Researcher: The target is a helix-turn-helix protein from Hyphomicrobiales: MSKLTAFAKFRPSSGMTLDAVAEIFNVDRKTILRWETGETPLPLKRMGEFERVTGFPPHELRPDLASIFGPPTSRPSKLEKTA

The starting binder is a nanobody, numbered sequentially along its chain: QWQLVESGGGLVQAGGSLRLSCTASGFTFGNNLMGWYRQTAGNEREWVAFITDDGRAVYADSVKGRFTISRDNAKNTVYLQMNSLKPEDTAVYYCATWARFRGIPNMYWGQGTPVTVSS

Structure prediction before any mutation:
Amino acid sequence: MSKLTAFAKFRPSSGMTLDAVAEIFNVDRKTILRWETGETPLPLKRMGEFERVTGFPPHELRPDLASIFGPPTSRPSKLEKTA
Amino acid sequence: QWQLVESGGGLVQAGGSLRLSCTASGFTFGNNLMGWYRQTAGNEREWVAFITDDGRAVYADSVKGRFTISRDNAKNTVYLQMNSLKPEDTAVYYCATWARFRGIPNMYWGQGTPVTVSS
Repeated sequence: MSKLTAFAKFRPSSGMTLDAVAEIFNVDRKTILRWETGETPLPLKRMGEFERVTGFPPHELRPDLASIFGPPTSRPSKLEKTA
Repeated sequence: QWQLVESGGGLVQAGGSLRLSCTASGFTFGNNLMGWYRQTAGNEREWVAFITDDGRAVYADSVKGRFTISRDNAKNTVYLQMNSLKPEDTAVYYCATWARFRGIPNMYWGQGTPVTVSS
């Protein structure tokens, strides 16, 4: 589908099953499928969780709202996963 | 420079147990998914388990009930307790993290620790 977002890359790249990803986000597997295909957009109220778990920035997870989130920080970040 | 270093692999009889450890250096686990993959000769790496920053663990069906993943953030270490081992569990086990160190998120791997389960 041409409506795919970066979320669609997470599960296949990680090799996790649908059930495993569903458990991580505490939703059923149909919800994961709908998010992956773009049938249902990722809910904005959980955007911080999506970014934290998947590592994708909000504008890639919801490109339809990219003007609100802005582009990613493409500058080399220091190892941003350290405190 | 960051790295993931696995340890604890070895030779064990079927039905036995091993505990694998993986310590990160150069970064703090923080909010990264940490996990384990395994690879047998001639095959692609197979996902085994992941654990979230708040401790939610997920497992491949082939290891559910036998393997337990845990993390100790104070020691920057993730563990895989492997019980009731079978010869089919023979593989090189890789510690892994899903992380964004540059640009886009990707899988990052340790060097691997071999596990052999003899019958």

Where do they meet?

Modeller: The binder's L33, W47, F50 and V58 cover a largely hydrophobic patch including target F10, M16, A20, I24 and V53. CDR3 lies along target T54 to P57. Every structure and binding outcome here comes from computation rather than experiment.

Researcher: Does changing L to F at position 33, F to Y at 50 and R to D at 56 damage the interface?

Modeller: Yes, predicted binding suffers greatly. Originally, these residues touch target F10, M16, I24 and V53. The variant has no reliable pose, and no single substitution can be blamed. The start remains the current lead.

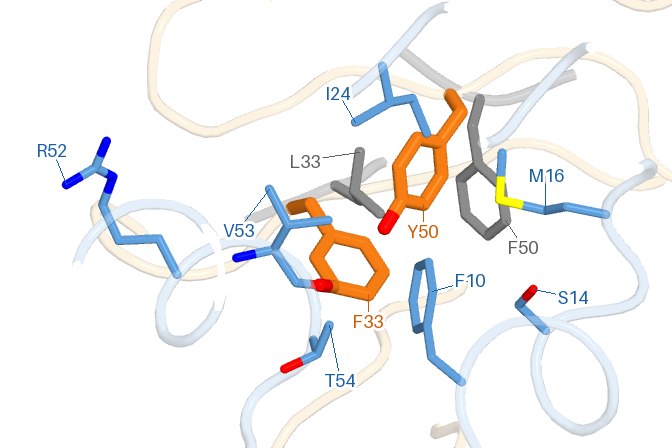
L to F at 33 and F to Y at 50 near target M16 and I24, with old side chains gray, new orange and target blue. In every panel, a dashed line is a polar contact in that particular model; the text goes by what most predictions agree on, which may be fewer bonds.

Researcher: Does V to F at position 58 leave binding unchanged?

Modeller: No, predicted binding goes down. This CDR2 valine rests against target A20, E23 and I24. A ring may crowd that helix, though the variant cannot be placed confidently.

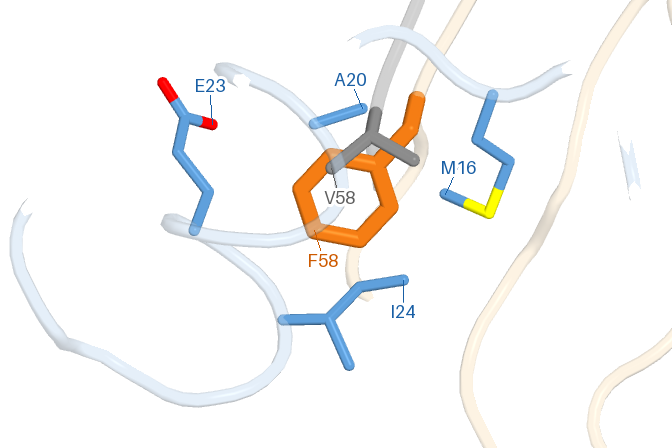
V to F at 58, beside target A20, E23 and I24.

Researcher: Could F to W at position 29 weaken the interaction?

Modeller: Unlikely; it is expected to stay similar. Neither ring in CDR1 steadily touches the target, although binder T52 loses contact with target I24. The substitution is not kept.

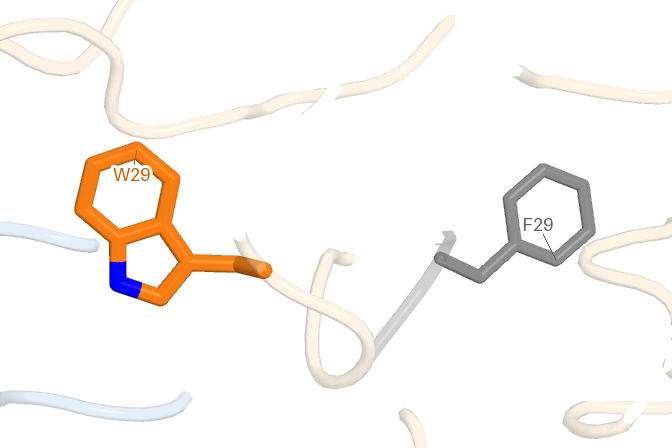
F to W at 29, with the old binder overlaid on the new pose.

Researcher: Is a design with N to D at position 31, V to T at 58 and N to G at 106 the better binder?

Modeller: No, it is predicted worse, with an uncertain pose. Binder N31 originally touches target R52, while N106 has no steady partner. Polar threonine may suit the valine's patch poorly, but its effect is not isolated.

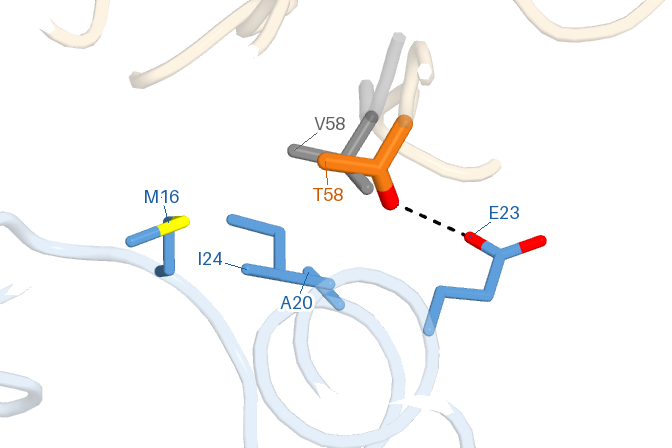
V to T at 58, beside target A20, E23 and I24.

Researcher: Should W to I at position 98 keep, gain or lose binding?

Modeller: It is predicted to gain, and becomes the current lead. In CDR3, tryptophan touches target F10, S13, T54 and F56 and hydrogen-bonds to T54's backbone. Isoleucine keeps only the packing against F10 and T54, while binder R100 gains a salt bridge to target E51. The smaller side chain may let the loop settle better.

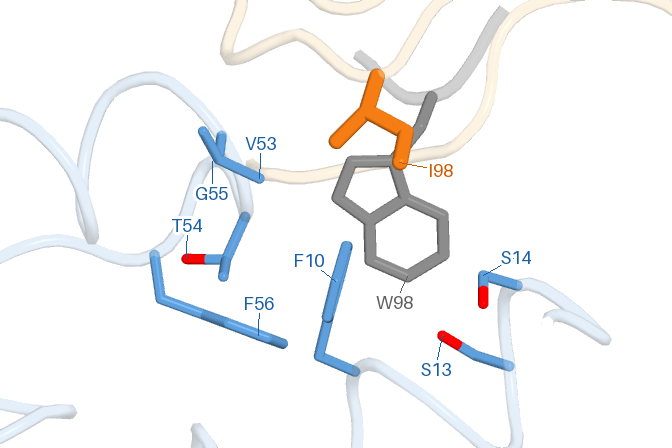
W to I at 98, near target F10 and T54.

Researcher: On this new background, does V to F at position 58 damage the interface?

Modeller: Yes, predicted binding suffers greatly. Valine's fit against target A20, E23 and I24 gives way to an unreliable pose, again suggesting crowding.

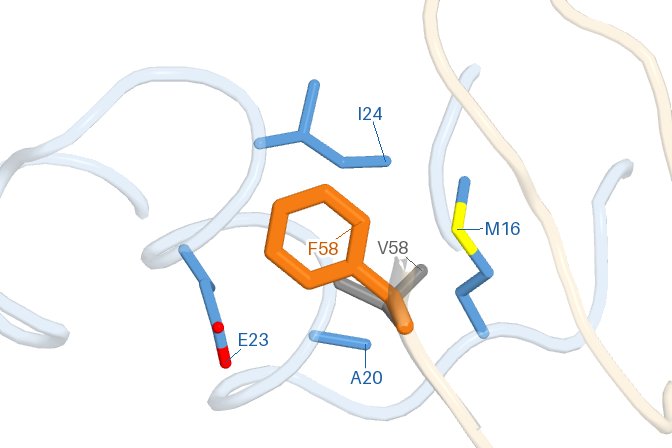
V to F at 58, overlaid on the earlier pose near target A20 and I24.

Researcher: Does V to W at position 58 leave binding unchanged?

Modeller: No, computed binding falls sharply. No dependable pose emerges; tryptophan presumably also overfills valine's space against the target helix.

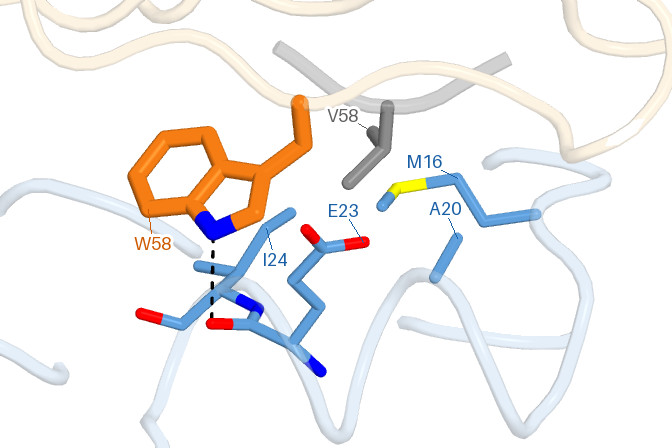
V to W at 58, beside target A20, E23 and I24.

Researcher: Could N to G at position 106, alone, weaken the interaction?

Modeller: Unlikely; it is predicted to strengthen it, and joins the current lead. Neither residue steadily touches the target, so contacts do not explain this. Glycine may ease a CDR3 backbone turn. Its earlier companions apparently masked the benefit, or the background matters.

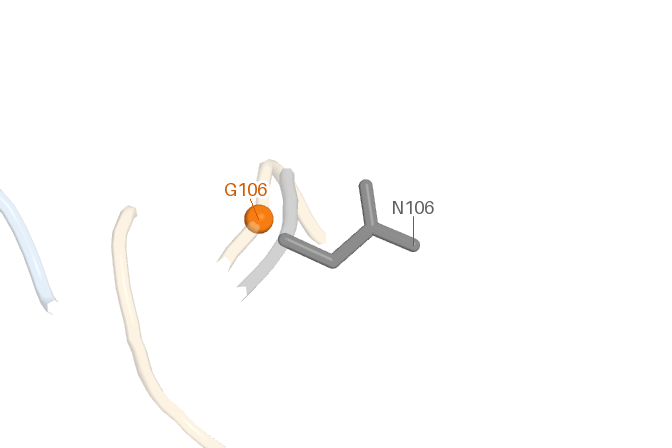
N to G at binder position 106.

Researcher: Does N to D at position 32 make a better binder?

Modeller: No, it is predicted worse. Neither side chain at this CDR1 position has a steady target partner, and binder R100 even gains contact with target G55. The contacts leave the loss unexplained.

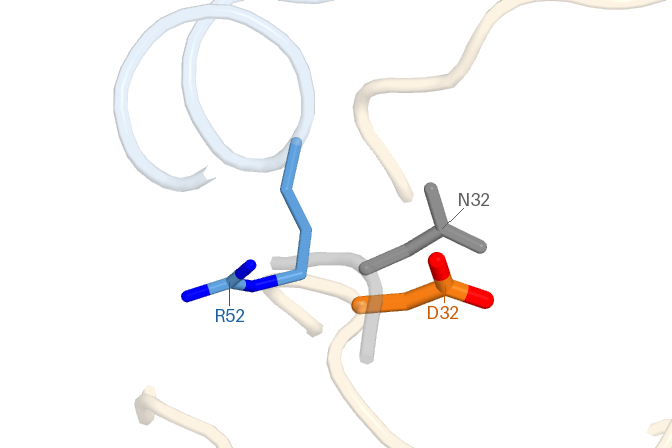
N to D at 32, near target R52.

Researcher: Should N to Y at position 31, N to L at 32 and L to Y at 33 keep, gain or lose binding?

Modeller: A large loss is expected. Position 31 lets go of target R52, which the new L32 and Y33 now touch. Position 33 also trades target I24 for V53. Leaving hydrophobic I24 may be costly, but the three effects cannot be separated.

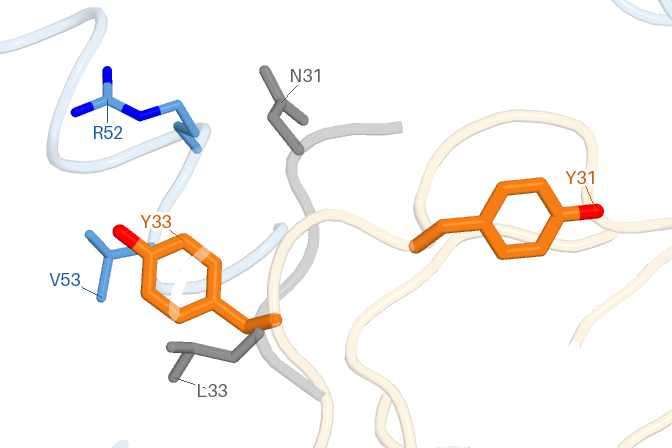
L to Y at 33 and N to Y at 31 near target R52 and V53, with the old binder overlaid on the new pose.

Researcher: Does N to T at position 31 damage the interface?

Modeller: No, predicted binding holds. Both small polar residues lie against target R52. The current lead keeps asparagine.

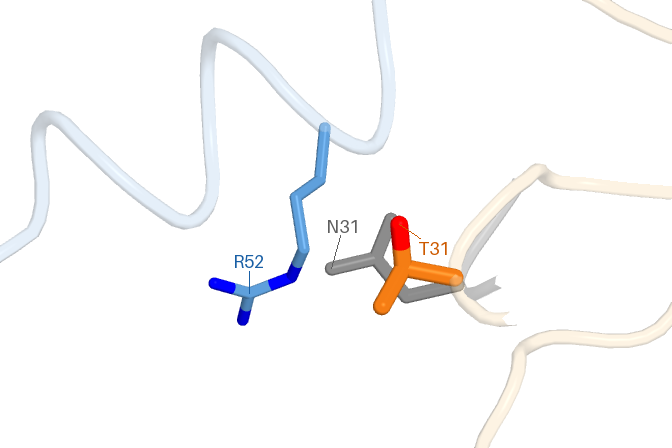
N to T at 31, beside target R52.

Researcher: Does R to F at position 56 leave binding unchanged?

Modeller: No, modelled binding drops. This CDR2 arginine hydrogen-bonds to the backbone of target I24, which phenylalanine's ring cannot do. The ring leans on target E23 and I24, the pose shifts, and binder T52 and V58 lose contacts.

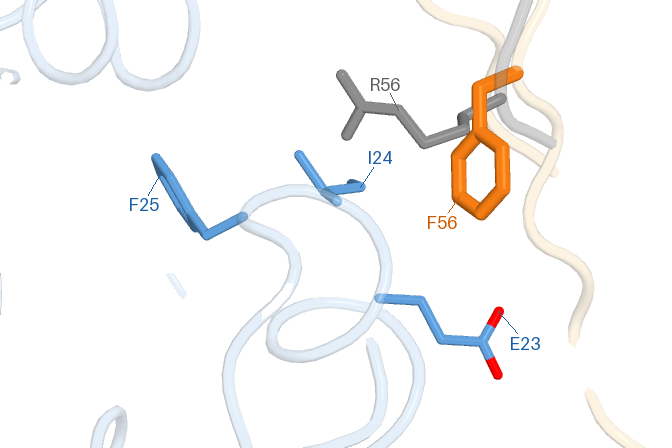
R to F at 56, near target E23, I24 and F25.

Researcher: Could P to W at position 105 weaken the interaction?

Modeller: Unlikely; predicted binding stays similar, and proline remains. Tryptophan keeps this CDR3 position's contacts with target G55 and F56, adding K9, F10, S13 and a hydrogen bond to T54's backbone. However, binder L33 and T52 lose target I24, and binder I98 loses target T54, perhaps cancelling the gains.

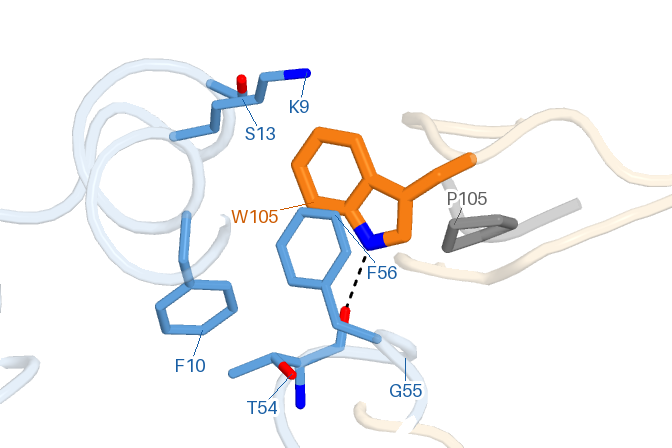
P to W at 105, near target F10, T54, G55 and F56.

Researcher: Is a design with N to T at position 31, F to I at 101 and M to I at 107 the better binder?

Modeller: Yes, it is predicted better, and all three enter the current lead. Position 31 still touches target R52, and 101 has no steady contact before or after. Binder I107 settles against target S14, which methionine only grazes, and binder R100 gains target G55. Threonine alone makes little difference earlier, hinting at the CDR3 pair, but neither is isolated.

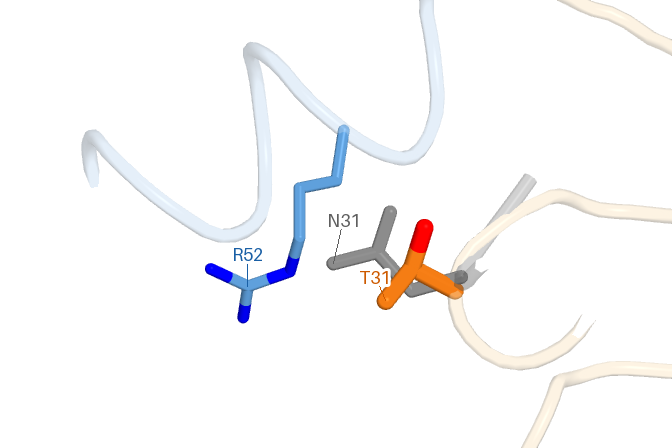
N to T at 31, next to target R52.

Researcher: Should L to G at position 33 keep, gain or lose binding?

Modeller: It is expected to keep it, though leucine stays. Glycine gives up target I24 and V53, but binder F50 picks up both, and binder D53 gains a salt bridge to target R52. Neighbours apparently compensate.

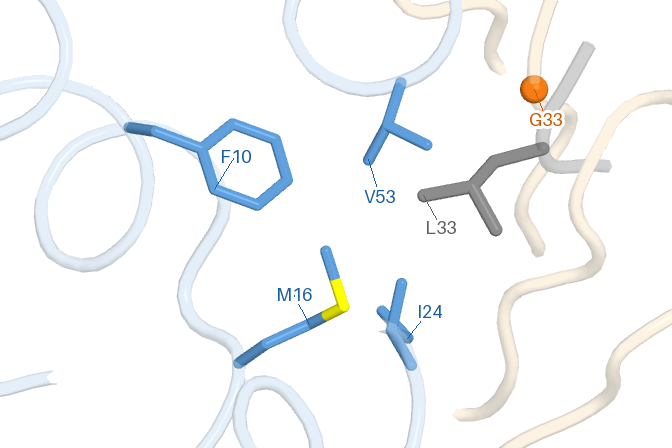
L to G at 33, near target I24 and V53.

Researcher: Does I back to W at position 98 damage the interface?

Modeller: Yes, predicted binding suffers. Tryptophan retains target F10 and T54 and adds S13 and S14. Both directions of this swap favor isoleucine, suggesting that fit matters more than extra contacts.

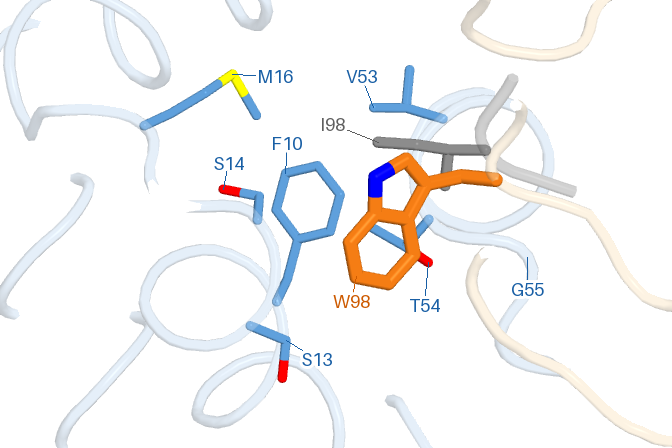
I to W at 98, near target F10, S13, S14 and T54.

Researcher: Does V to A at position 58 leave binding unchanged?

Modeller: Yes, it is predicted about the same, and valine stays. Alanine loses target E23 but still reaches A20 and I24. This position seems to tolerate shrinking much better than enlargement.

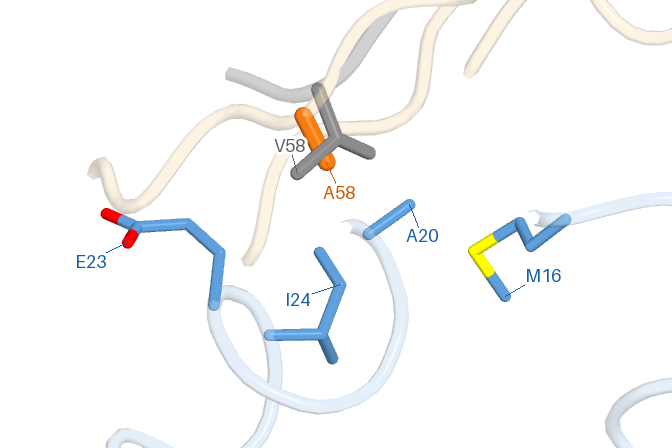
V to A at 58, beside target A20, E23 and I24.

Researcher: Could P to L at position 105 weaken the interaction?

Modeller: Yes, it is predicted to. Leucine still touches target G55 and F56, but the pose moves. Binder I98 loses target T54, and binder R100 loses its salt bridge to target E51. Proline may hold the loop in place, with leucine lacking tryptophan's compensating contacts.

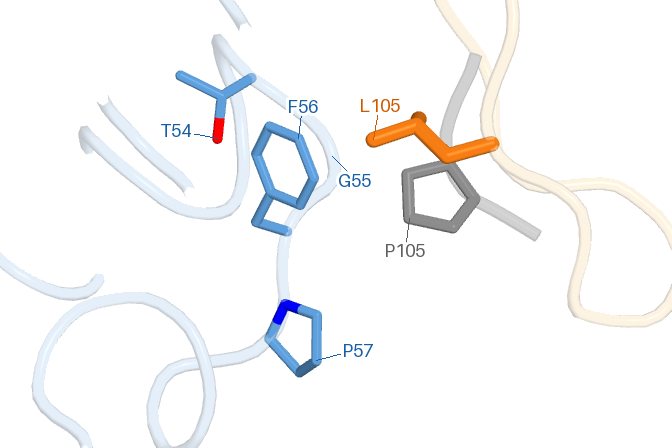
P to L at 105, near target G55 and F56.

Researcher: Should R to E at position 56 keep, gain or lose binding?

Modeller: A large loss is predicted, without a trustworthy pose. Arginine now only brushes target E23, I24 and N26, yet its charge may matter: glutamate could repel E23.

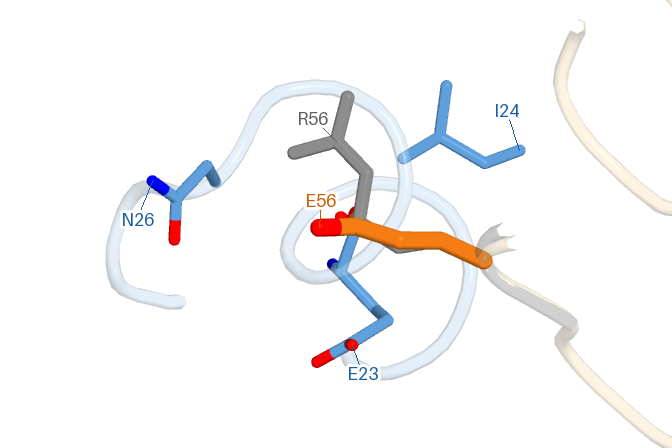
R to E at 56, overlaid on the earlier pose near target E23, I24 and N26.

Researcher: Which design is best overall?

Modeller: The one carrying N to T at 31, W to I at 98, F to I at 101, N to G at 106 and M to I at 107. It is predicted to bind far better than the start, with a confidently modelled interface: QWQLVESGGGLVQAGGSLRLSCTASGFTFGTNLMGWYRQTAGNEREWVAFITDDGRAVYADSVKGRFTISRDNAKNTVYLQMNSLKPEDTAVYYCATIARIRGIPGIYWGQGTPVTVSS

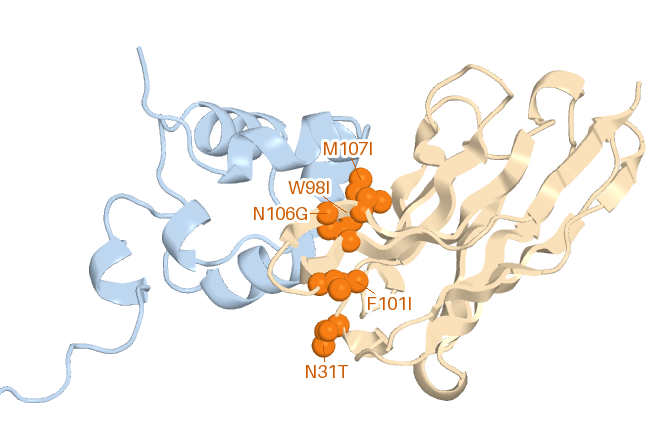
The final complex, with target pale blue, binder pale orange and substituted side chains as orange spheres.

Researcher: What does this target want from a binder?

Modeller: The predictions favor hydrophobic cover over target M16, A20, I24 and V53, supplied by binder L33, W47, F50 and V58, with binder Y37 hydrogen-bonding to the backbone of target S14. A small polar residue at 31 suits target R52.

In CDR3, they favor isoleucine at 98 against target F10 and T54, and glycine at 106. Binder R100 pairs with target E51, while binder P105 rests on target G55 and F56, and binder I107 on target S14.

They also favor keeping binder position 58 small and 56 as arginine. They argue against rings at 58, glutamate or phenylalanine at 56, aspartate at 32, tryptophan at 98, leucine at 105, and enlarging 31 to 33 together.